A tryptophan on a strand, flanked by loops bearing histidines, prolines and acidic side chains, is the landmark of this site on tRNA-(guanine-N1)-methyltransferase. Facing it is a helical minibinder of 83 residues. All structures and binding effects described here are computed, and none has been measured.

Target sequence: MAEFIEAAALAQLRDPGLAPTFPKGLPVLLIKKNGALFALENRCPHLGCPLTLGSLDGDVLTCPCHDWRFDIRSGRFLDAPELGLKIYRTRIAEGKIFVEV

Starting binder: SIMERLIREVKALVRALRRVVGKDRRAFEVALRAYKNKLREYYVKAVQLKDSGELTYRQVDRYARRGNRQAREGRRLVRIANQ

Computed backbone of the complex, before any changes:
């Protein structure tokens, strides 16, 4: 059963910012941008590279290992949308970010 | 191999894009659709073969890097077409 798991303190996530989290041991990347939160699978479908040290340009997240580019809203790989990053729901409560996993 | 066939087809479509960029907008758009579809097929097949155990991680890495080179050229040609 999916449930909301505390993943990070909101104040510790920069805007814009990327932060790795591991709710239930699952690699989830948190992205804060213009006050909005996104949670994506933190494992590139190419070879599993973490996206934590990647770059964010607008809504495009670039993997640091081999430059695969993902839309952060859909999680889709721009060059082959059949591949992508799972999107997770988030919730803020009491200054904390929760991820539904 | 299917991966070698697919990358050859992607490269051929990149050449087609290069021939018409800035010259024939309609021809460019037709070629772009074909190129995008083939590049997509290429990436998907590489991951499928990795998941089935038919390619090693090193082979997948090499094929992805080759596809990435074509993807970068495709983006460059799109930028030119949009000038």
């Amino acid at each position: 059963m999916a449930e909301f798991i505390e993943a990070a303190a909101l104040a510790q996530l920069r805007d814009p910012g990327l932060a790795p989290t591991f709710p239930k041991g699952l690699p989830v990347l948190l992205i804060k941008k213009n006050g909005a939160l996104f949670a994506l699978e933190n494992r590139c479908p190419h070879l599993g590279c973490p996206l934590t040290l990647g770059s964010l340009d607008g809504d495009v997240l670039t993997c640091p290992c081999h430059d695969w580019r993902f839309d952060i809203r859909s999680g889709r790989f721009l060059d082959a949308p059949e591949l992508g990053l799972k999107i997770y729901r988030t919730r803020i409560a009491e200054g904390k970010i929760f991820v539904e996993v | 191999s299917i991966m070698e066939r697919l990358i050859r087809e992607v490269k051929a479509l990149v050449r087609a894009l290069r021939r018409v960029v800035g010259k024939d907008r309609r021809a460019f758009e037709v070629a772009l659709r074909a190129y995008k579809n083939k590049l997509r097929e290429y990436y998907v097949k590489a991951v499928q073969l990795k998941d089935s155990g038919e390619l090693t991680y090193r082979q997948v890495d090499r094929y992805a890097r080759r596809g990435n080179r074509q993807a970068r050229e495709g983006r460059r040609l799109v930028r030119i077409a949009n000038q």

Each mutant is made from the baseline, the best design so far, and compared with it. Replacements are always in the binder, which meets the target through its second and third helices.

Problem: What happens with tryptophan in place of Tyr43, tyrosine in place of Ala64 and leucine in place of Arg75?

Solution: The mutant underperforms in silico and has no reliable pose. In the baseline, Tyr43 lies against the target's Trp68, Phe77, Asp79 and Ala80, and Ala64 touches its His46. Arg75 forms a salt bridge with target Asp79, despite resting against the like-charged Arg69. Added bulk or the lost charge pair could each be responsible.

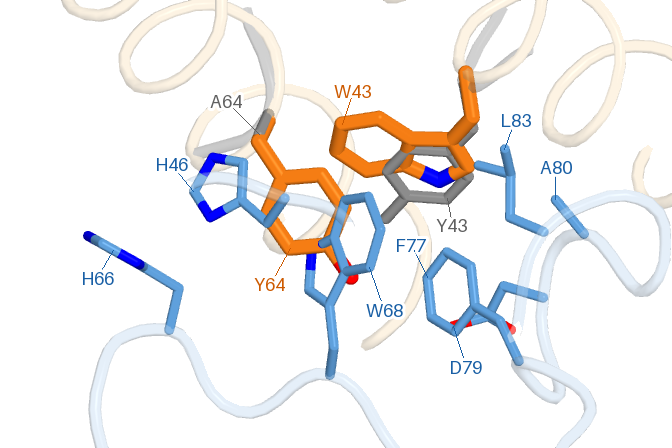
Tryptophan at 43 and tyrosine at 64 are laid onto the earlier pose near target His46, Trp68 and Phe77, with old side chains gray, new ones orange and target residues blue. Throughout, dashed lines are the polar contacts of just the one model drawn; the discussion ignores those that don't recur across predictions.

Problem: How does histidine fare in place of Asn68, on helix 3?

Solution: It is predicted to be damaging. The binder's Asn68 hydrogen-bonds to the target's Trp68 and to the backbone of its His66, whereas the mutant cannot be placed with confidence. Histidine can also donate and accept hydrogen bonds, but its ring probably cannot match the amide's geometry.

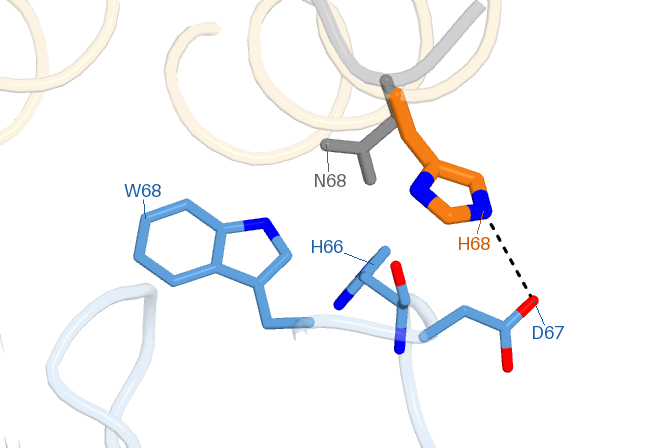
Histidine replaces binder Asn68 beside target His66, Asp67 and Trp68.

Problem: And tyrosine in place of Asn68?

Solution: This mutant is also inferior by the score, and its pose is uncertain. Tyrosine holds its hydroxyl far from the helix, plausibly beyond the spot where asparagine meets target His66 and Trp68.

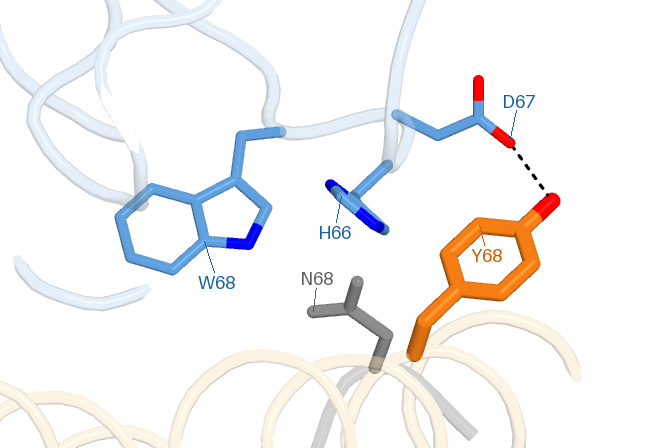
Tyrosine replaces binder Asn68 beside target His66, Asp67 and Trp68.

Problem: What follows from alanine in place of Leu39, asparagine in place of Tyr43 and isoleucine in place of Asn68?

Solution: A predicted loss, with no dependable pose. The mutant shortens the leucine that touches target Asp79, removes the ring beside target Trp68 and Phe77, and puts hydrocarbon where a hydrogen-bonding amide stood. The blame cannot be divided among them.

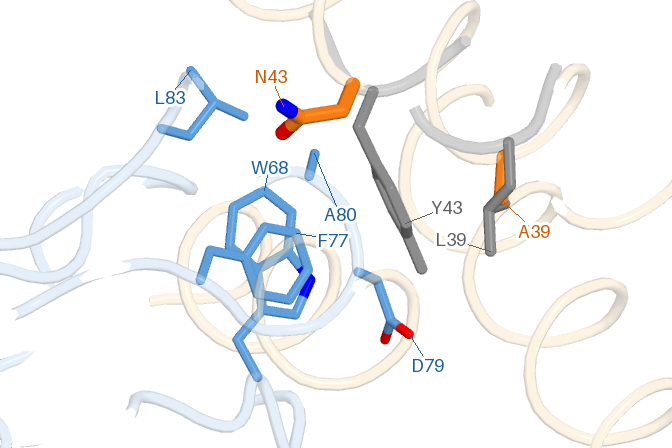
Asparagine at 43 and alanine at 39 are laid onto the earlier pose near target Trp68, Phe77 and Asp79.

Problem: What does valine do in place of Ala64, on helix 3?

Solution: It outperforms the baseline in silico and is carried forward. Alanine touches the target's His46, while valine nestles against its His66 and Trp68. The extra methyl groups likely fill space beside those rings. Elsewhere, binder Lys50 gains contact with target Leu47.

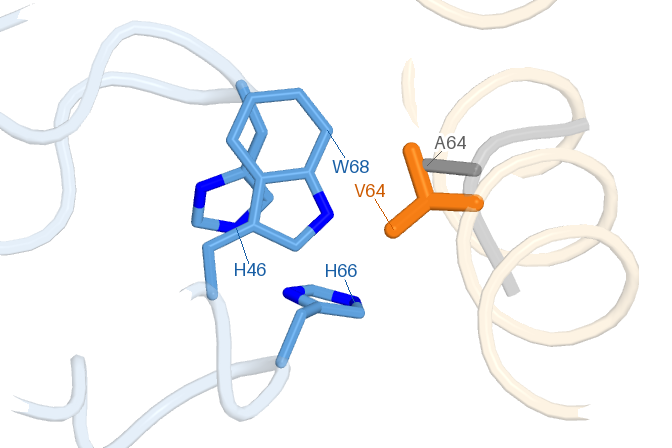
Valine replaces binder Ala64 near target His46, His66 and Trp68.

Problem: How does phenylalanine fare in place of Lys50, on helix 2?

Solution: It is predicted to be severely damaging. Lysine lies along the target's His46 and Leu47 and hydrogen-bonds to the backbone of its Pro45. A rigid ring with no donor probably suits neither role, and no convincing pose emerges.

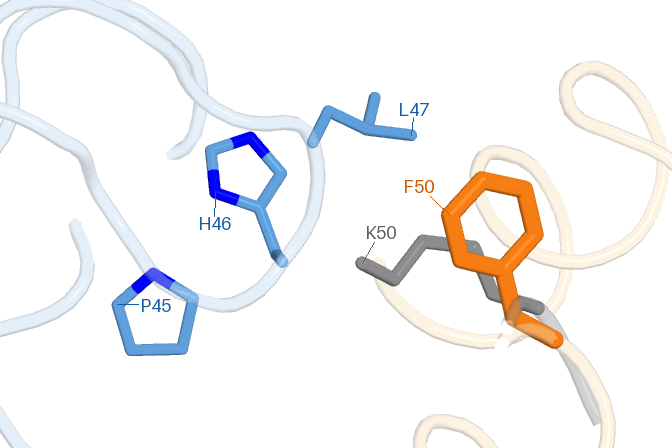
Phenylalanine replaces binder Lys50 near target Pro45, His46 and Leu47.

Problem: What about methionine in place of Lys50?

Solution: The predicted loss is again large, and the pose unresolved. Methionine is long and flexible like lysine but cannot donate a hydrogen bond to target Pro45. Both replacements thus suggest that the charged tip matters.

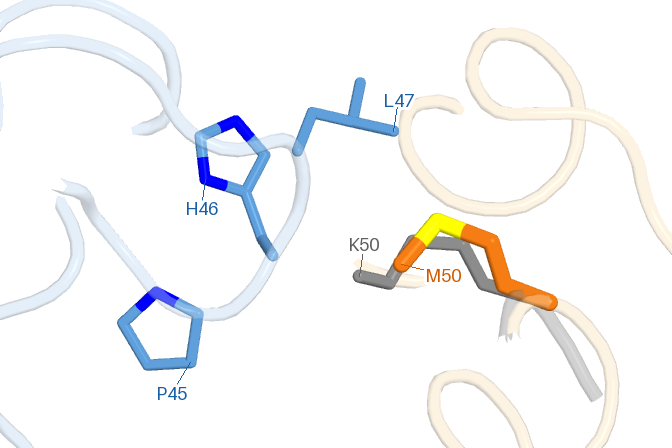
Methionine at 50 is laid onto the earlier pose near target Pro45, His46 and Leu47.

Problem: What comes of leucine in place of Ala46, on helix 2?

Solution: The mutant is superior by the score and becomes the baseline. Neither side chain keeps a steady contact with the target, so the contacts do not explain this. Better packing within the binder is one possibility.

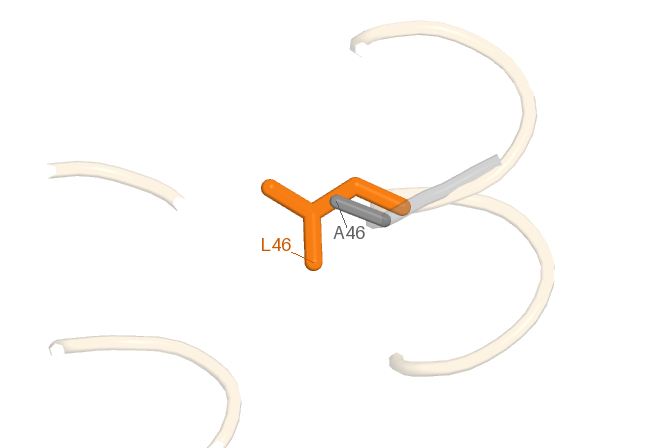
Leucine replaces binder Ala46, with no target residue close enough to draw.

Problem: How does isoleucine do in place of Val47, on helix 2?

Solution: It is predicted to be tolerated, with essentially no change, so the baseline stays. Both branched side chains rest against the target's Trp68 and Leu83. The added carbon apparently fits without contributing much.

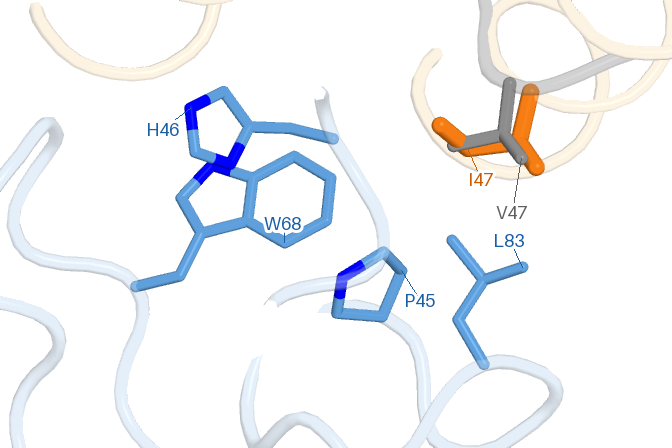
Isoleucine replaces binder Val47 near target Pro45, His46, Trp68 and Leu83.

Problem: What is the effect of methionine in place of Leu39, on helix 2?

Solution: The mutant underperforms in silico. Leucine sits against target Asp79, but methionine makes no lasting contact with the target. A compact, branched shape may hold this position better than a flexible chain does.

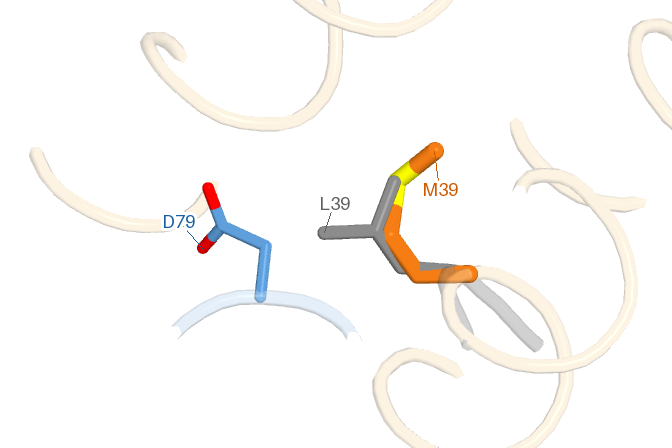
Methionine replaces binder Leu39 beside target Asp79.

Problem: And aspartate in place of Leu39?

Solution: It is far inferior by the score, and the binder's placement becomes unreliable. Besides giving up leucine's nonpolar surface, it would bring a negative charge up to the target's Asp79, where repulsion is likely.

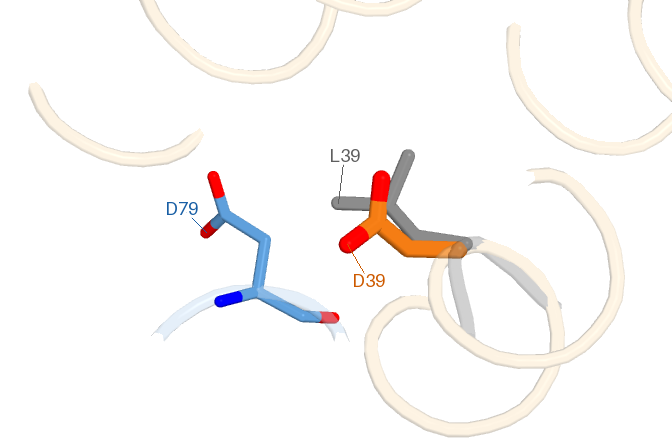
Aspartate at 39 is laid onto the earlier pose beside target Asp79.

Problem: What results from lysine in place of Ala34, isoleucine in place of Val47 and glutamate in place of Gln48?

Solution: The combination is predicted to be advantageous, and all three enter the baseline. Isoleucine keeps valine's contacts with target Trp68 and Leu83, while positions 34 and 48 have no steady target contact before or after. Since isoleucine alone is neutral, the gain presumably involves one or both new charges, though the contacts do not show how.

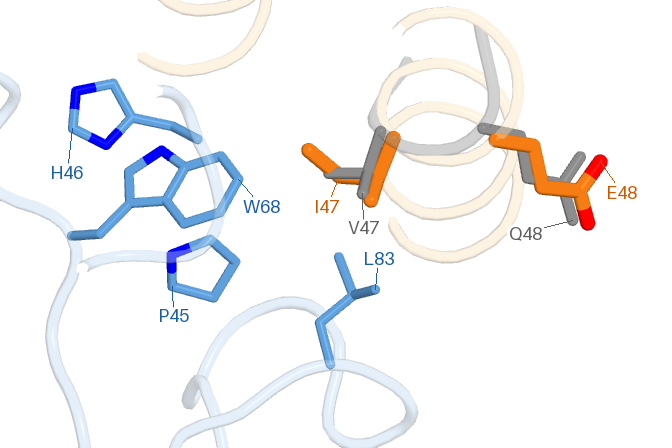
Isoleucine at 47 and glutamate at 48 appear with target Pro45, His46, Trp68 and Leu83.

Problem: What happens with methionine in place of Leu39, threonine in place of Asp61 and tyrosine in place of Arg65?

Solution: The mutant underperforms badly in silico. Asp61 lies against target His66 and hydrogen-bonds to it, whereas threonine only grazes His66 and Leu47. Methionine scarcely reaches target Asp79. Tyrosine does lean on His66, which arginine only brushes in this baseline, and binder Val64 picks up target His46. These new contacts apparently cannot offset the lost hydrogen bond and a methionine already unfavorable alone.

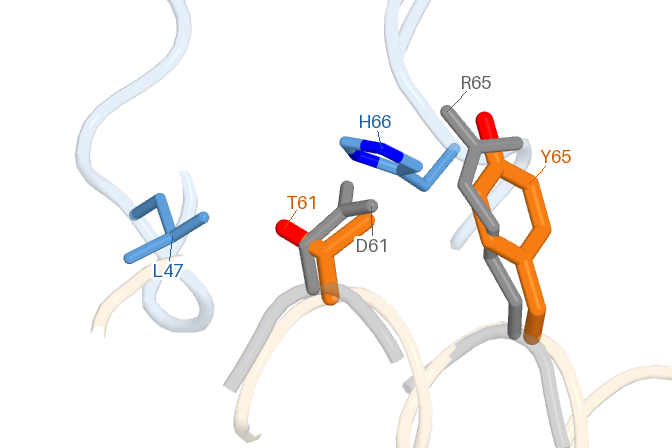
Threonine at 61 and tyrosine at 65 appear near target Leu47 and His66.

Problem: How does the design fare with alanine in place of Arg40, isoleucine in place of Tyr57 and glutamine in place of Asn68?

Solution: It suffers a large predicted loss. Arg40 runs along target Ala80 and Pro81 and pairs with Glu82, while alanine loses the salt bridge and hardly reaches that loop. Isoleucine gives up tyrosine's contact with target Leu47. Glutamine keeps the bond to the target's His66 backbone but drops the one to Trp68. Binder Val64 again gains target His46, yet the interface thins in several places, and no single cause can be isolated.

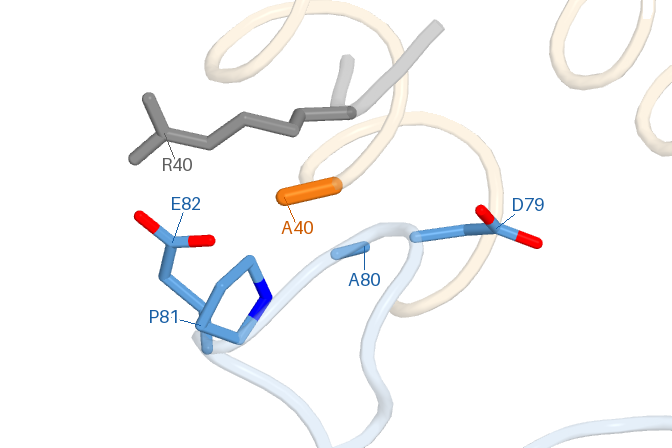
Alanine replaces binder Arg40 near target Asp79, Ala80, Pro81 and Glu82.

Problem: What about tyrosine in place of Arg65, glycine in place of Asn68 and glutamate in place of Ala71, all on helix 3?

Solution: Together they are predicted to be highly damaging, and no trustworthy pose remains. Glycine removes the amide that bonds to target His66 and Trp68 and may loosen the helix. Glutamate puts an acid where alanine just skims target Asp79. Tyrosine's share, at the fringe of His66, is unknown.

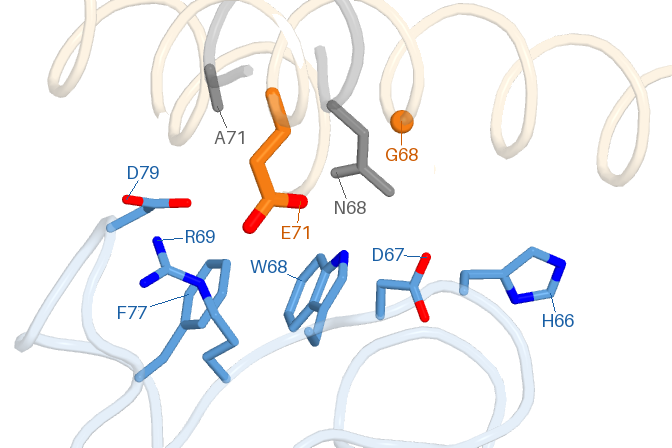
Glutamate at 71 and glycine at 68 appear near target His66, Trp68, Arg69 and Asp79.

Problem: What follows from tyrosine in place of Leu39, arginine in place of Tyr43 and phenylalanine in place of Arg65?

Solution: This mutant is much inferior by the score, with an uncertain pose. Arginine might seem a match for target Asp79, but it sacrifices the ring that also covers Trp68, Phe77 and Ala80. The new rings near target Asp79 and His66 could contribute to the loss too.

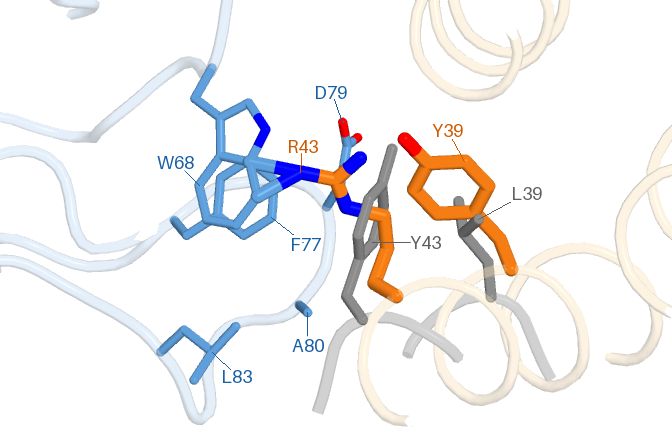
Arginine at 43 and tyrosine at 39 appear near target Trp68, Phe77 and Asp79.

Problem: What does phenylalanine do in place of Arg40, on helix 2?

Solution: The predicted loss is large, and the complex is no longer confidently modelled. A ring could in principle cover target Ala80 and Pro81, but it cannot form a salt bridge with Glu82. As the mutant carrying alanine here also hints, the positive charge probably matters.

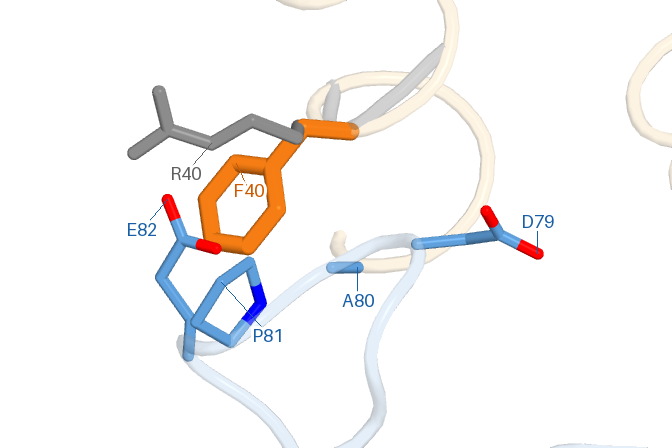
Phenylalanine at 40 is laid onto the earlier pose near target Ala80, Pro81 and Glu82.

Problem: How does tyrosine alone fare in place of Leu39?

Solution: It underperforms sharply in silico and yields no secure pose. The ring may be too bulky for leucine's place against target Asp79. Alongside methionine and aspartate, it suggests a position sensitive to both shape and polarity.

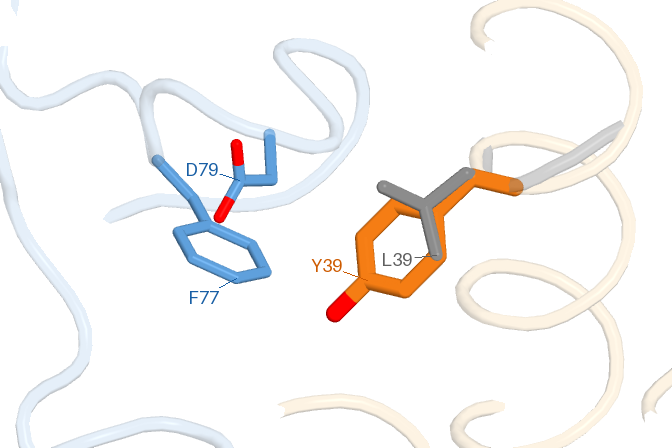
Tyrosine at 39 is laid onto the earlier pose near target Phe77 and Asp79.

The best design carries lysine in place of Ala34, leucine in place of Ala46, isoleucine in place of Val47, glutamate in place of Gln48 and valine in place of Ala64. It is far superior to the start by the score, and its interface is predicted with confidence.

Final binder: SIMERLIREVKALVRALRRVVGKDRRAFEVALRKYKNKLREYYVKLIELKDSGELTYRQVDRYVRRGNRQAREGRRLVRIANQ

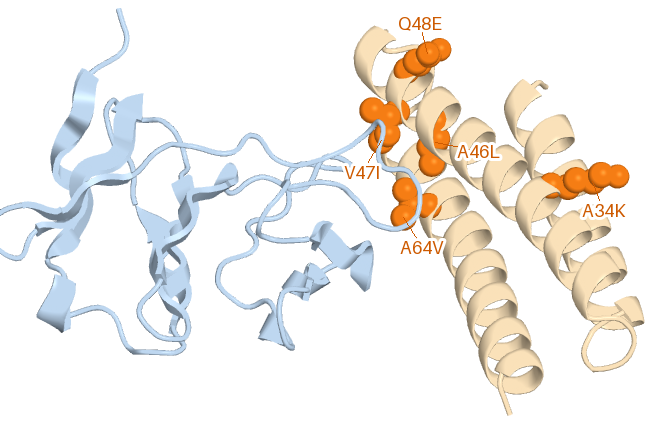
The final complex shows the target in pale blue and the binder in pale orange, with side chains that differ from the start as orange spheres.

What does this target want from a binder? Around its Trp68, the predictions favor tyrosine at binder position 43, valine or isoleucine at 47, valine at 64, and asparagine at 68, whose short amide also reaches the target's His66 backbone. The support for Tyr43 comes from its contacts and from combined replacements only.

Along the target's acidic loop, they favor leucine at binder position 39 and arginine at 40 to pair with Glu82, while the best design also keeps Val44 against Glu82 and Arg75 paired with Asp79. On the other flank, they favor lysine at 50 beside target His46. There the design retains Tyr57 and Val60 against target Leu47 and Asp61 bonded to His66, though none is tested alone. Away from the contacts, Leu46 and the combination including Lys34 and Glu48 bring predicted gains.

The predictions argue against an acid facing target Asp79, rings at binder positions 39, 40, 50 or 68, and methionine at 39 or 50. They favor modest additions of nonpolar bulk that leave the hydrogen-bonding and charged side chains of the interface in place.